Client: The target is the IrrE N-terminal-like domain-containing protein from Moorella, and the binder is a nanobody, numbered sequentially along the chain.
Target sequence: MQEYIIKAVNDLVKKYNTRDPLKLAECLGIKIFHYPFRKIKGMVLEFMGRKLIGINSSLPKAEQIIIVGHEIGHDQLSPAGLGYFFMVENTCIITGSEEYRANAFTAELLLAEERPRYGQTIEEFAAELGVPPELVKIKFIK
Starting nanobody, the first template: QVQLVESGGGLVQAGGSLRLSCAASGSSFSTSTTGWYRQAPGKQRELVAAISMIGYIRYADSVKGRFTLSRDNAKNTVYLQMNSLKPEDTAVYYCNVRSSDDYWGQGTQVTVSS

Here is the predicted structure of the unmutated complex.
Amino acid sequence: MQEYIIKAVNDLVKKYNTRDPLKLAECLGIKIFHYPFRKIKGMVLEFMGRKLIGINSSLPKAEQIIIVGHEIGHDQLSPAGLGYFFMVENTCIITGSEEYRANAFTAELLLAEERPRYGQTIEEFAAELGVPPELVKIKFIK
Amino acid sequence: QVQLVESGGGLVQAGGSLRLSCAASGSSFSTSTTGWYRQAPGKQRELVAAISMIGYIRYADSVKGRFTLSRDNAKNTVYLQMNSLKPEDTAVYYCNVRSSDDYWGQGTQVTVSS
């Protein structure tokens, strides 16, 4: 994981004293709305200088928290400013640099104090935490 | 250094209820997987219930529907509400926090009489 992503997460945690994505969004002035989207998991956008995160209310609550972290990652790591960002259902494939950076931000934010047990597989550890295996891979394999 | 203080154990008749509490000092539960394990005499320690940092909760099959795990991040405390208790639930119950190290409480005895 690239060092500037780790620094970005650490700076936020030091400034606001929280790793909770919902509290971080509040501290950053990002409004969150929930909606039962059909196809997308979440979105982040900027309108008239206001930042908004939309979260799919049909998803399990633990997954909604992961998506908030992901959308904060897009907001914090996007140097060209925000456009529309969408997380389509089951699109956690790490092939695009922006999606990788948002996933890496999320992994560092949520997993910094977690450790797998000796001999635990990536899938077992991810299932124990309720997170996608891709976040565990980003945090612990590189 | 993390210290864990467990409470709420005791003797109860089958069908009864108990609520266990575990308060942590020196670390936040909101950043770590926390939960309860139990060990009966002559058996291996087993998971009862755990909650991850994102609020994902897992239960052992033997307790699903009877036990409820909850967490109060403001008080840095986890609770295990145990309903419909059975003699087979008799064990020492241990609070666990997984952070950079694995921390365990001293254990609290739960005894369910028939």
């Amino acid at each position: 994981m690239q060092e500037y992503i780790i620094k970005a997460v650490n700076d936020l945690v030091k400034k606001y004293n929280t790793r909770d994505p919902l509290k971080l969004a509040e501290c950053l002035g990002i409004k969150i709305f929930h909606y039962p989207f059909r196809k997308i998991k979440g979105m982040v956008l900027e309108f008239m200088g206001r930042k908004l995160i939309g979260i799919n209310s049909s998803l399990p609550k633990a997954e909604q928290i992961i998506i908030v972290g992901h959308e904060i990652g897009h907001d914090q790591l996007s140097p060209a400013g925000l456009g529309y960002f969408f997380m389509v259902e089951n699109t956690c494939i790490i092939t695009g640099s922006e999606e990788y950076r948002a996933n890496a931000f999320t992994a560092e934010l949520l997993l910094a104090e977690e450790r797998p047990r000796y001999g635990q597989t990536i899938e077992e550890f991810a299932a124990e935490l309720g997170v996608p295996p891709e976040l565990v891979k980003i945090k612990f394999i590189k | 250094q993390v210290q864990l203080v467990e409470s709420g154990g005791g003797l109860v008749q089958a069908g009864g209820s108990l609520r266990l509490s575990c308060a942590a000092s020196g670390s936040s539960f909101s950043t770590s997987t926390t939960g309860w394990y139990r060990q009966a005499p002559g058996k291996q320690r087993e998971l009862v219930a755990a909650i991850s940092m994102i609020g994902y909760i897992r239960y052992a099959d033997s307790v699903k529907g009877r036990f409820t795990l909850s967490r109060d991040n403001a008080k840095n405390t986890v609770y295990l509400q145990m309903n419909s208790l059975k003699p087979e639930d008799t064990a020492v119950y241990y609070c666990n926090v997984r952070s950079s190290d694995d921390y365990w409480g001293q254990g609290t005895q739960v005894t369910v009489s028939s």

Consultant: Every interface discussed here is generated by a model, and every effect on binding is a prediction scored from those interfaces, not a measurement.

Client: Take the double mutant S52W, D102Q first. In the template, the S52 side chain in CDR2 hydrogen-bonds to the backbone of target L129 and rests against that residue. D102, in CDR3, forms a salt bridge with target R117. What happens when both change?

Consultant: The pair is predicted to be strongly damaging, so the template stays as it is. The model finds no dependable binding pose for the mutant. A likely reason is that tryptophan is far bulkier than serine, while glutamine has no charge to offer R117. The two mutations come together, so neither can be blamed alone.

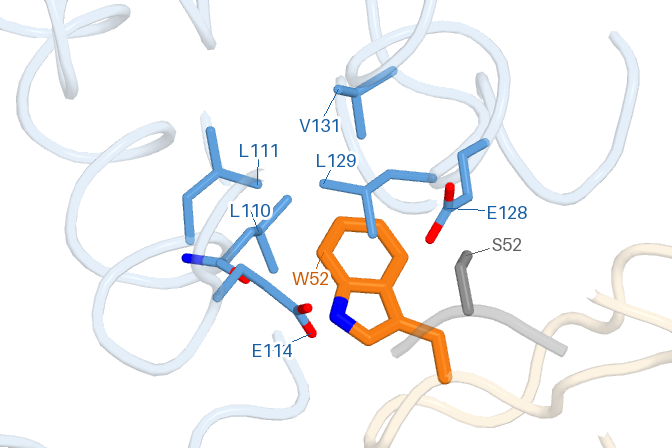
S52W in close-up, with the old side chain in gray, the new one in orange and target residues including L110, E128 and L129 in blue. Each close-up shows one of several predicted models, with close polar atoms joined by dashes; the text follows the consensus of the predictions, so the two can differ.

Client: Next is Y56L with S99A. Y56 is a CDR2 residue lying against target A62, L129 and G130. S99, in CDR3, only grazes E113 and R115. Does a smaller greasy residue do the tyrosine's job?

Consultant: Not according to the prediction, which is strongly damaging; the template is unchanged. No trustworthy pose emerges, so there are no new contacts to read. Leucine is hydrophobic but lacks the aromatic ring, and that may matter more than the loss of a serine with so little contact. The pairing leaves this unproven.

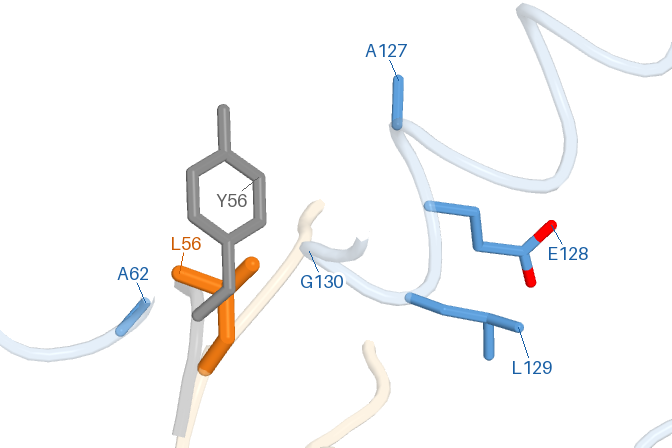
Y56L beside target residues A62, E128, L129 and G130.

Client: Now a quadruple mutant: T31R, Y56M, R98K and S99H. T31 in CDR1 hydrogen-bonds to target E113. R98 in CDR3 has a salt bridge with E128 and also lies against R117, a like charge. Y56 and S99 are as you describe.

Consultant: This combination is also predicted to be strongly damaging, and the template stands. The model cannot place the mutant reliably. R98K keeps the positive charge, so lost charge is not an obvious explanation there. Y56M again removes an aromatic ring, a plausible weakness, but four simultaneous mutations hide the culprit.

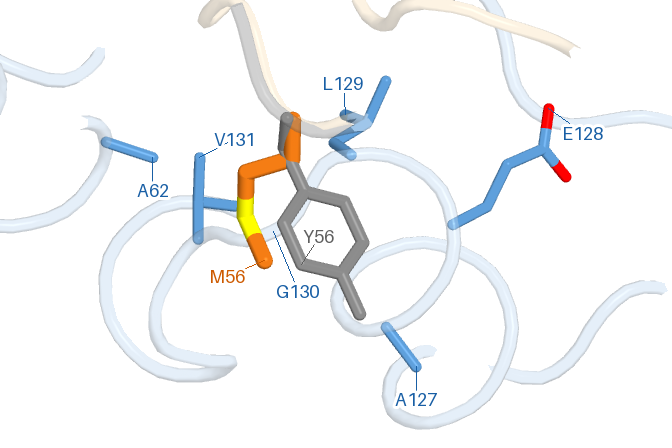
Y56M laid onto the earlier design's pose, near target residues A62, E128, L129 and V131.

Client: Then S32D with T33Q, both in CDR1. S32 makes only slight contact with target E113 and E114. T33 hydrogen-bonds to E114 through both its backbone and its side chain.

Consultant: The mutant is predicted to be strongly damaging and is not adopted. Again there is no pose to rely on. The likeliest problem is charge: S32D puts an acidic side chain next to two target glutamates. T33Q may contribute too, since glutamine is larger than threonine.

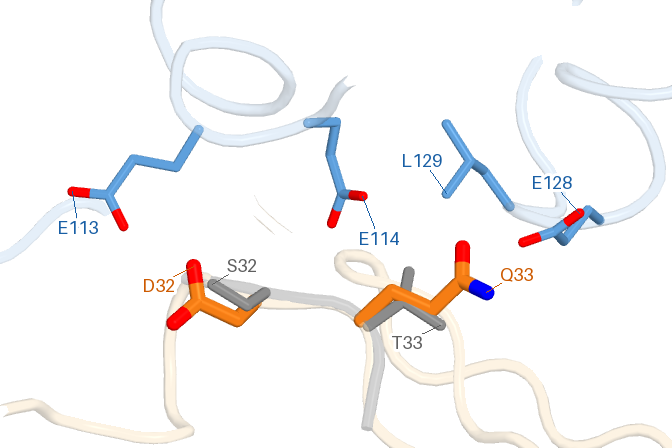
T33Q and S32D laid onto the earlier design's pose, near target residues E113, E114, E128 and L129.

Client: What about M53R with I54V in CDR2? M53 sits against target L110, and I54 nestles among A62, I65, I66 and L110.

Consultant: Together they are predicted to be strongly damaging, so the template keeps M53 and I54. The model offers no convincing pose. Arginine brings a charge to a spot where methionine meets a leucine, whereas valine stays hydrophobic and is only slightly smaller than isoleucine. That makes M53R the stronger suspect, though not a proven one.

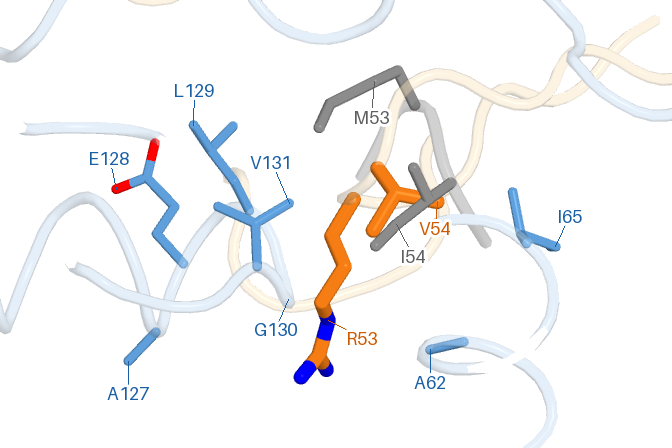
I54V and M53R, with target residues A62, I65, L129 and V131 drawn.

Client: Here is a single mutation, T33S. It keeps the hydroxyl group and removes one methyl. T33 still has its backbone and side-chain hydrogen bonds to target E114. Is so small a change tolerated?

Consultant: Surprisingly, no: T33S alone is predicted to be strongly damaging, and T33 stays. The interface is no longer modelled with any certainty. Serine could in principle make the same hydrogen bonds, so the contacts do not explain the size of the effect. The lost methyl is the only chemical difference.

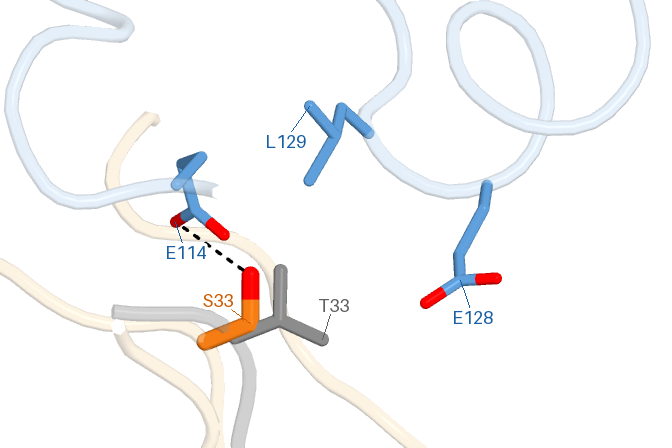
T33S close to target residues E114, E128 and L129.

Client: Next come S52T, I54T, Y56Q and R98Y. These replace the hydrogen bond to L129's backbone, the hydrophobic contacts with A62, I65, I66 and L110, the tyrosine against A62, L129 and G130, and the salt bridge to E128.

Consultant: The quadruple mutant is predicted to be strongly damaging; nothing carries forward. No credible pose is found. I54T places a more polar residue among hydrophobic ones, and R98Y gives up the charge that pairs with E128. Either could hurt, but the set cannot be separated.

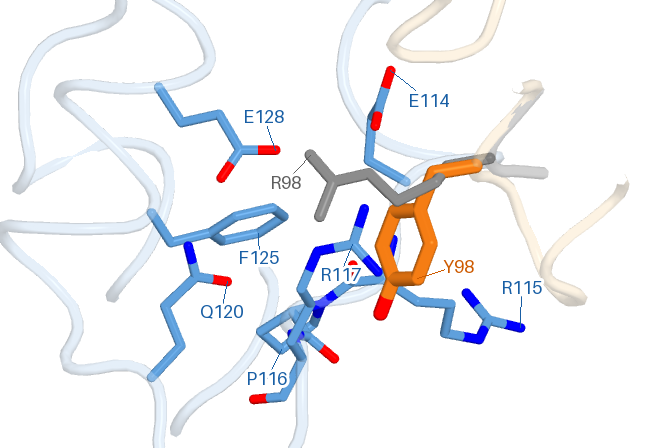
R98Y laid onto the earlier design's pose, around target residues R115, R117 and E128.

Client: Another four: S30Q, M53L, I54V and G55Q. S30 in CDR1 and G55 in CDR2 have no steady contact with the target. M53 and I54 keep the hydrophobic contacts already described.

Consultant: This mutant is predicted to be advantageous and becomes the template, with all four mutations. L53 now meets R19, D20 and L110. V54 retains A62, I65 and L110 but loses I66, while Q55 settles against I65 and Q30 lightly touches D20 and K23. In exchange, R98 no longer rests on R117, and D102 loses its salt bridge there. The new CDR2 contacts probably outweigh those losses, though no single mutation earns the credit. I54V is clearly acceptable in this setting.

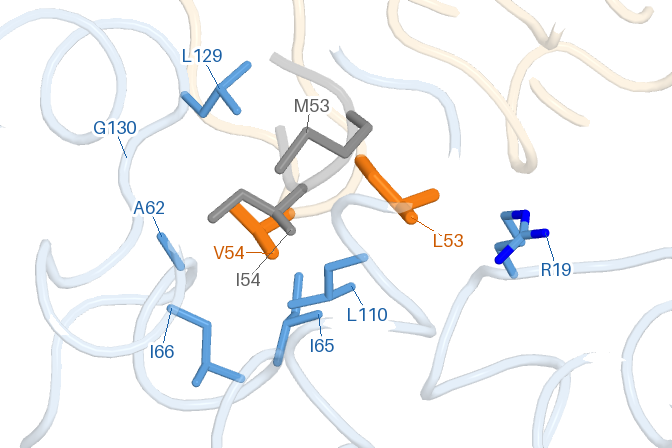
I54V and M53L among target residues R19, A62, I65, I66 and L110.

Client: On this new template, consider T33R with Q55V. T33 still hydrogen-bonds to target E114 through its side chain, and Q55 lies against I65. Arginine facing a glutamate sounds attractive.

Consultant: The charge match looks good on paper, but the pair is predicted to be strongly damaging, and the template keeps T33 and Q55. The model reaches no firm pose. Arginine is much larger than threonine, which may be the difficulty, but Q55V changes at the same time and could share the blame.

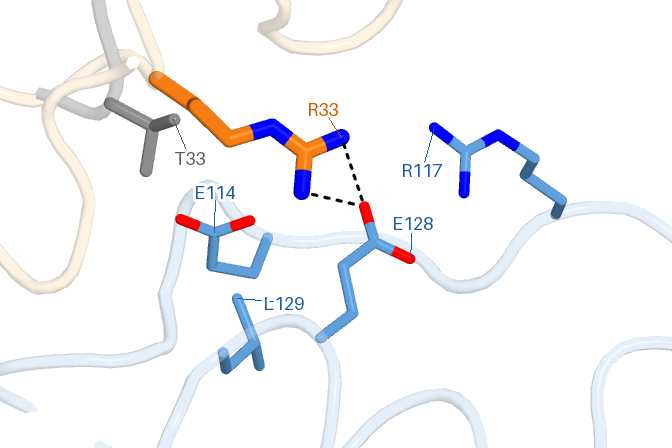
T33R near target residues E114, R117, E128 and L129.

Client: T31R now comes back, this time alone. In the current template, T31 touches target T18.

Consultant: Alone, it is predicted to be strongly advantageous, and R31 joins the template. The arginine hydrogen-bonds to N17, lies against N17 and E113, and forms a salt bridge with E113, despite a like charge nearby at R19. Q30 also gains a hydrogen bond to T18 and a backbone-to-backbone one with R19, while L53 lets go of D20. Pairing a positive charge with E113 is the likely benefit. The earlier failure with T31R therefore probably reflects its companions or the older template.

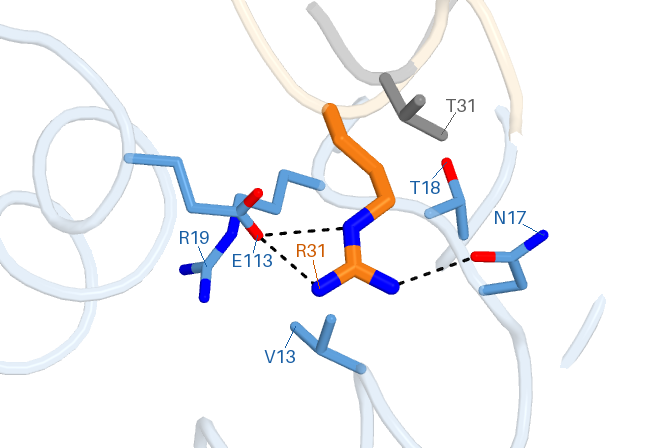
T31R surrounded by target residues N17, T18, R19 and E113.

Client: What if that arginine is cut back, with R31A and Y56I together? R31 has the contacts you just listed, and Y56 now touches target E128, L129 and G130.

Consultant: The double mutant is predicted to be strongly damaging, so R31 and Y56 remain. No settled pose is available. Alanine can make neither the salt bridge to E113 nor the side-chain hydrogen bond to N17, and isoleucine is not aromatic. Both changes plausibly hurt, in unknown proportion.

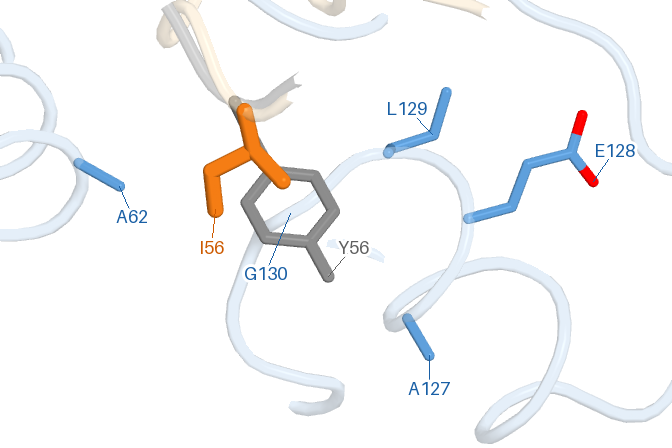
Y56I by target residues A62, E128, L129 and G130.

Client: Now S28G with D101R. S28 in CDR1 barely reaches target N17, and D101 in CDR3 has no steady contact.

Consultant: The pair is predicted to be advantageous, and both mutations enter the template. G28 touches nothing steadily, and R101 only brushes R115, itself a positive residue. Elsewhere, R31 gains contact with T18 and S99 gains a hydrogen bond to E113, while R98 comes near the like charge of R115. The direct contacts of the new residues do not explain the gain, and the two mutations are not separated.

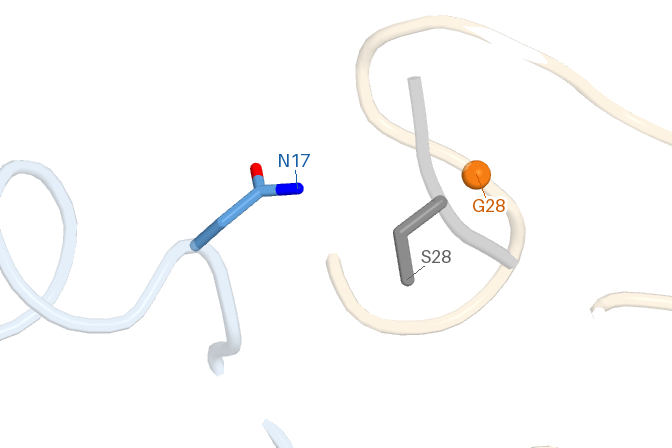
S28G beside target residue N17.

Client: Next are R31D, L53F, V54I and Y56H. R31 holds target N17 and E113 and also touches T18 and R19. L53 meets R19 and L110, V54 meets A62, I65, L110 and V131, and Y56 keeps E128, L129 and G130.

Consultant: This set is predicted to be strongly damaging and is dropped. The model has no pose it can stand behind. R31D is the most obvious hazard, because it swaps a salt bridge with E113 for two negative charges facing each other. Even so, the other three mutations cannot be cleared.

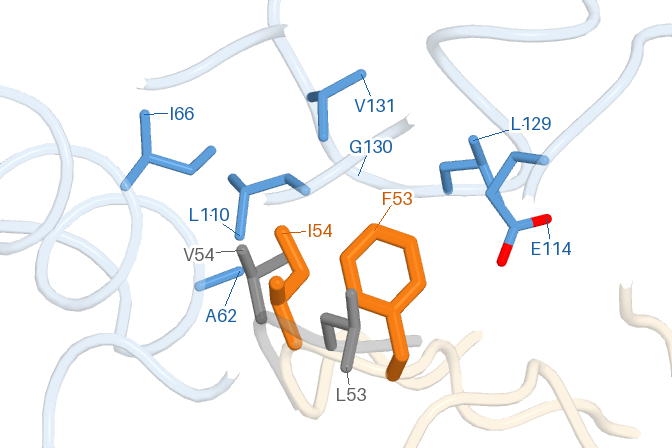
V54I and L53F near target residues A62, I66, L110 and V131.

Client: Then S27L, Y56P, R58Y and R98I. S27 slightly touches target N17. R58 in CDR2 forms a salt bridge with E128 and hydrogen-bonds to its backbone. R98 lies near R115 and R117, both like charges, and Y56 is unchanged.

Consultant: The mutant is predicted to be strongly damaging, leaving the template intact. Its pose is too uncertain to interpret. R58Y gives up the positive charge facing E128, a reasonable explanation. R98I removes a charge from a positive neighborhood, which might have helped, but any such benefit does not rescue the group.

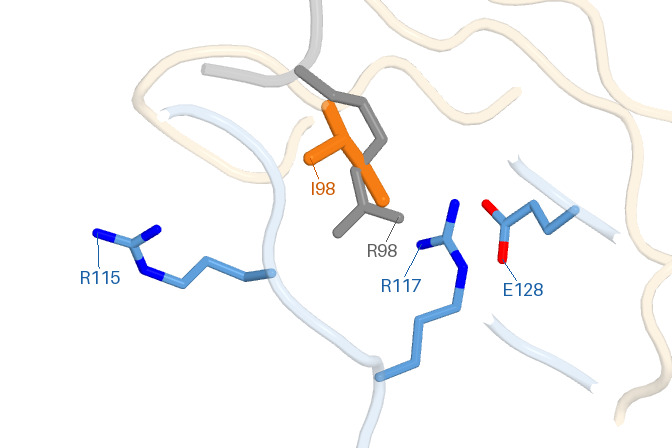
R98I with target residues R115, R117 and E128.

Client: Consider R31Y with Y56K. R31 still pairs with target E113 and hydrogen-bonds to N17; Y56 still covers E128, L129 and G130.

Consultant: The prediction is strongly damaging, and the template is kept. This time there is a pose to inspect. Y31 shifts to D20 and K23, and K56 holds L129 and G130 but not E128. V54 gains I66 and R98 gains a salt bridge with E114, yet Q30 loses its bonds to T18 and R19. Losing the charge pair between R31 and E113 is a likely cost that these gains do not cover.

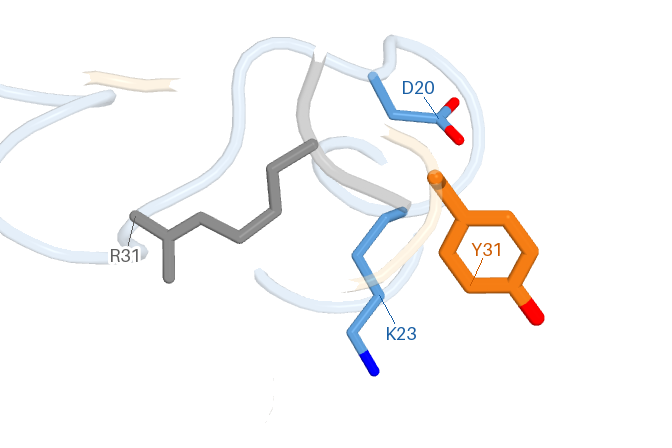
R31Y by target residues D20 and K23, with the old binder laid onto the new pose.

Client: Finally, L53M, V54T, S100D and D102E. L53 touches target R19 and L110, and V54 touches A62, I65, L110 and V131. S100 hydrogen-bonds to R115 through its backbone, and D102 has a salt bridge with R115.

Consultant: The four together are predicted to be strongly damaging and are rejected. No reliable pose results. V54T adds polarity in a hydrophobic pocket, a likely fault. D102E keeps its charge, and methionine occupies position 53 in the starting design, so neither is an obvious failure by itself.

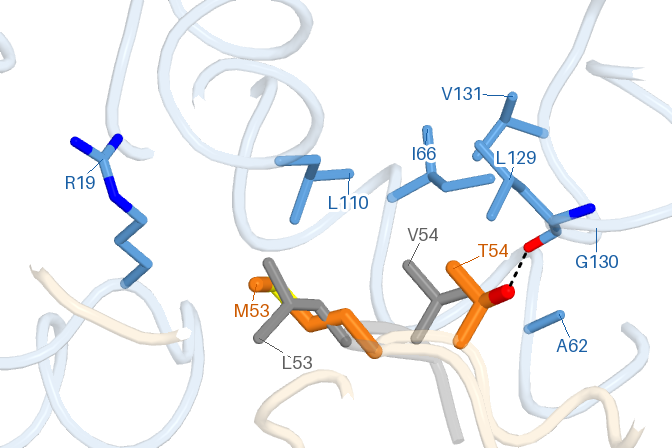
V54T and L53M among target residues R19, A62, I66, L110 and V131.

Client: Which design is best overall?

Consultant: The template after S28G and D101R, which also carries S30Q, T31R, M53L, I54V and G55Q. It is predicted to be strongly advantageous over the starting design.
Final nanobody: QVQLVESGGGLVQAGGSLRLSCAASGSGFQRSTTGWYRQAPGKQRELVAAISLVQYIRYADSVKGRFTLSRDNAKNTVYLQMNSLKPEDTAVYYCNVRSSRDYWGQGTQVTVSS

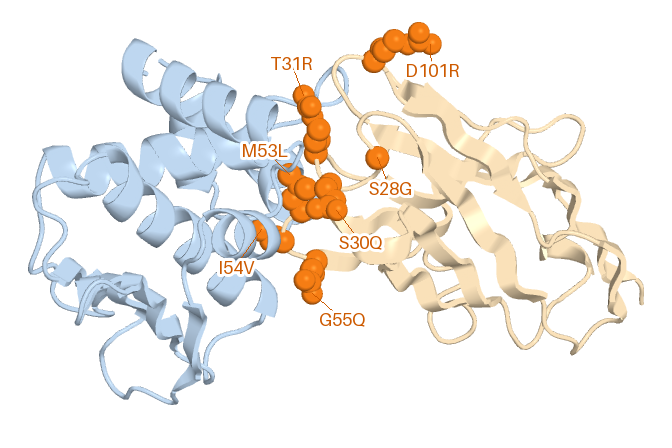
The whole final complex, with the target in pale blue, the binder in pale orange and the side chains that differ from the start as orange spheres.

Client: So what does this target want from a binder?

Consultant: The predictions favor a positive side chain at position 31, facing E113 and N17. T31R has the clearest support because it succeeds alone; alanine, aspartate and tyrosine there all fail, though always with a change at Y56. Threonine is favored at 33, near E114: even serine fails alone, while glutamine and arginine fail in combinations.

In CDR2, the predictions favor compact hydrophobic residues at 53 and 54, against L110, A62 and I65. Leucine and valine serve in the best design; arginine at 53 and threonine at 54 appear only in failures. Y56 looks worth keeping, since every replacement fails, though never alone. S52, and R58 facing E128, also look worth keeping, on thinner evidence. In CDR3, D102 supplies a negative charge for R115, and its replacements fail only in company.

The things to avoid are acidic side chains near E113 and E114, polar or charged ones in the hydrophobic patch, and bulk at 33 or 52. Where mutations came together, these remain leanings to test one at a time.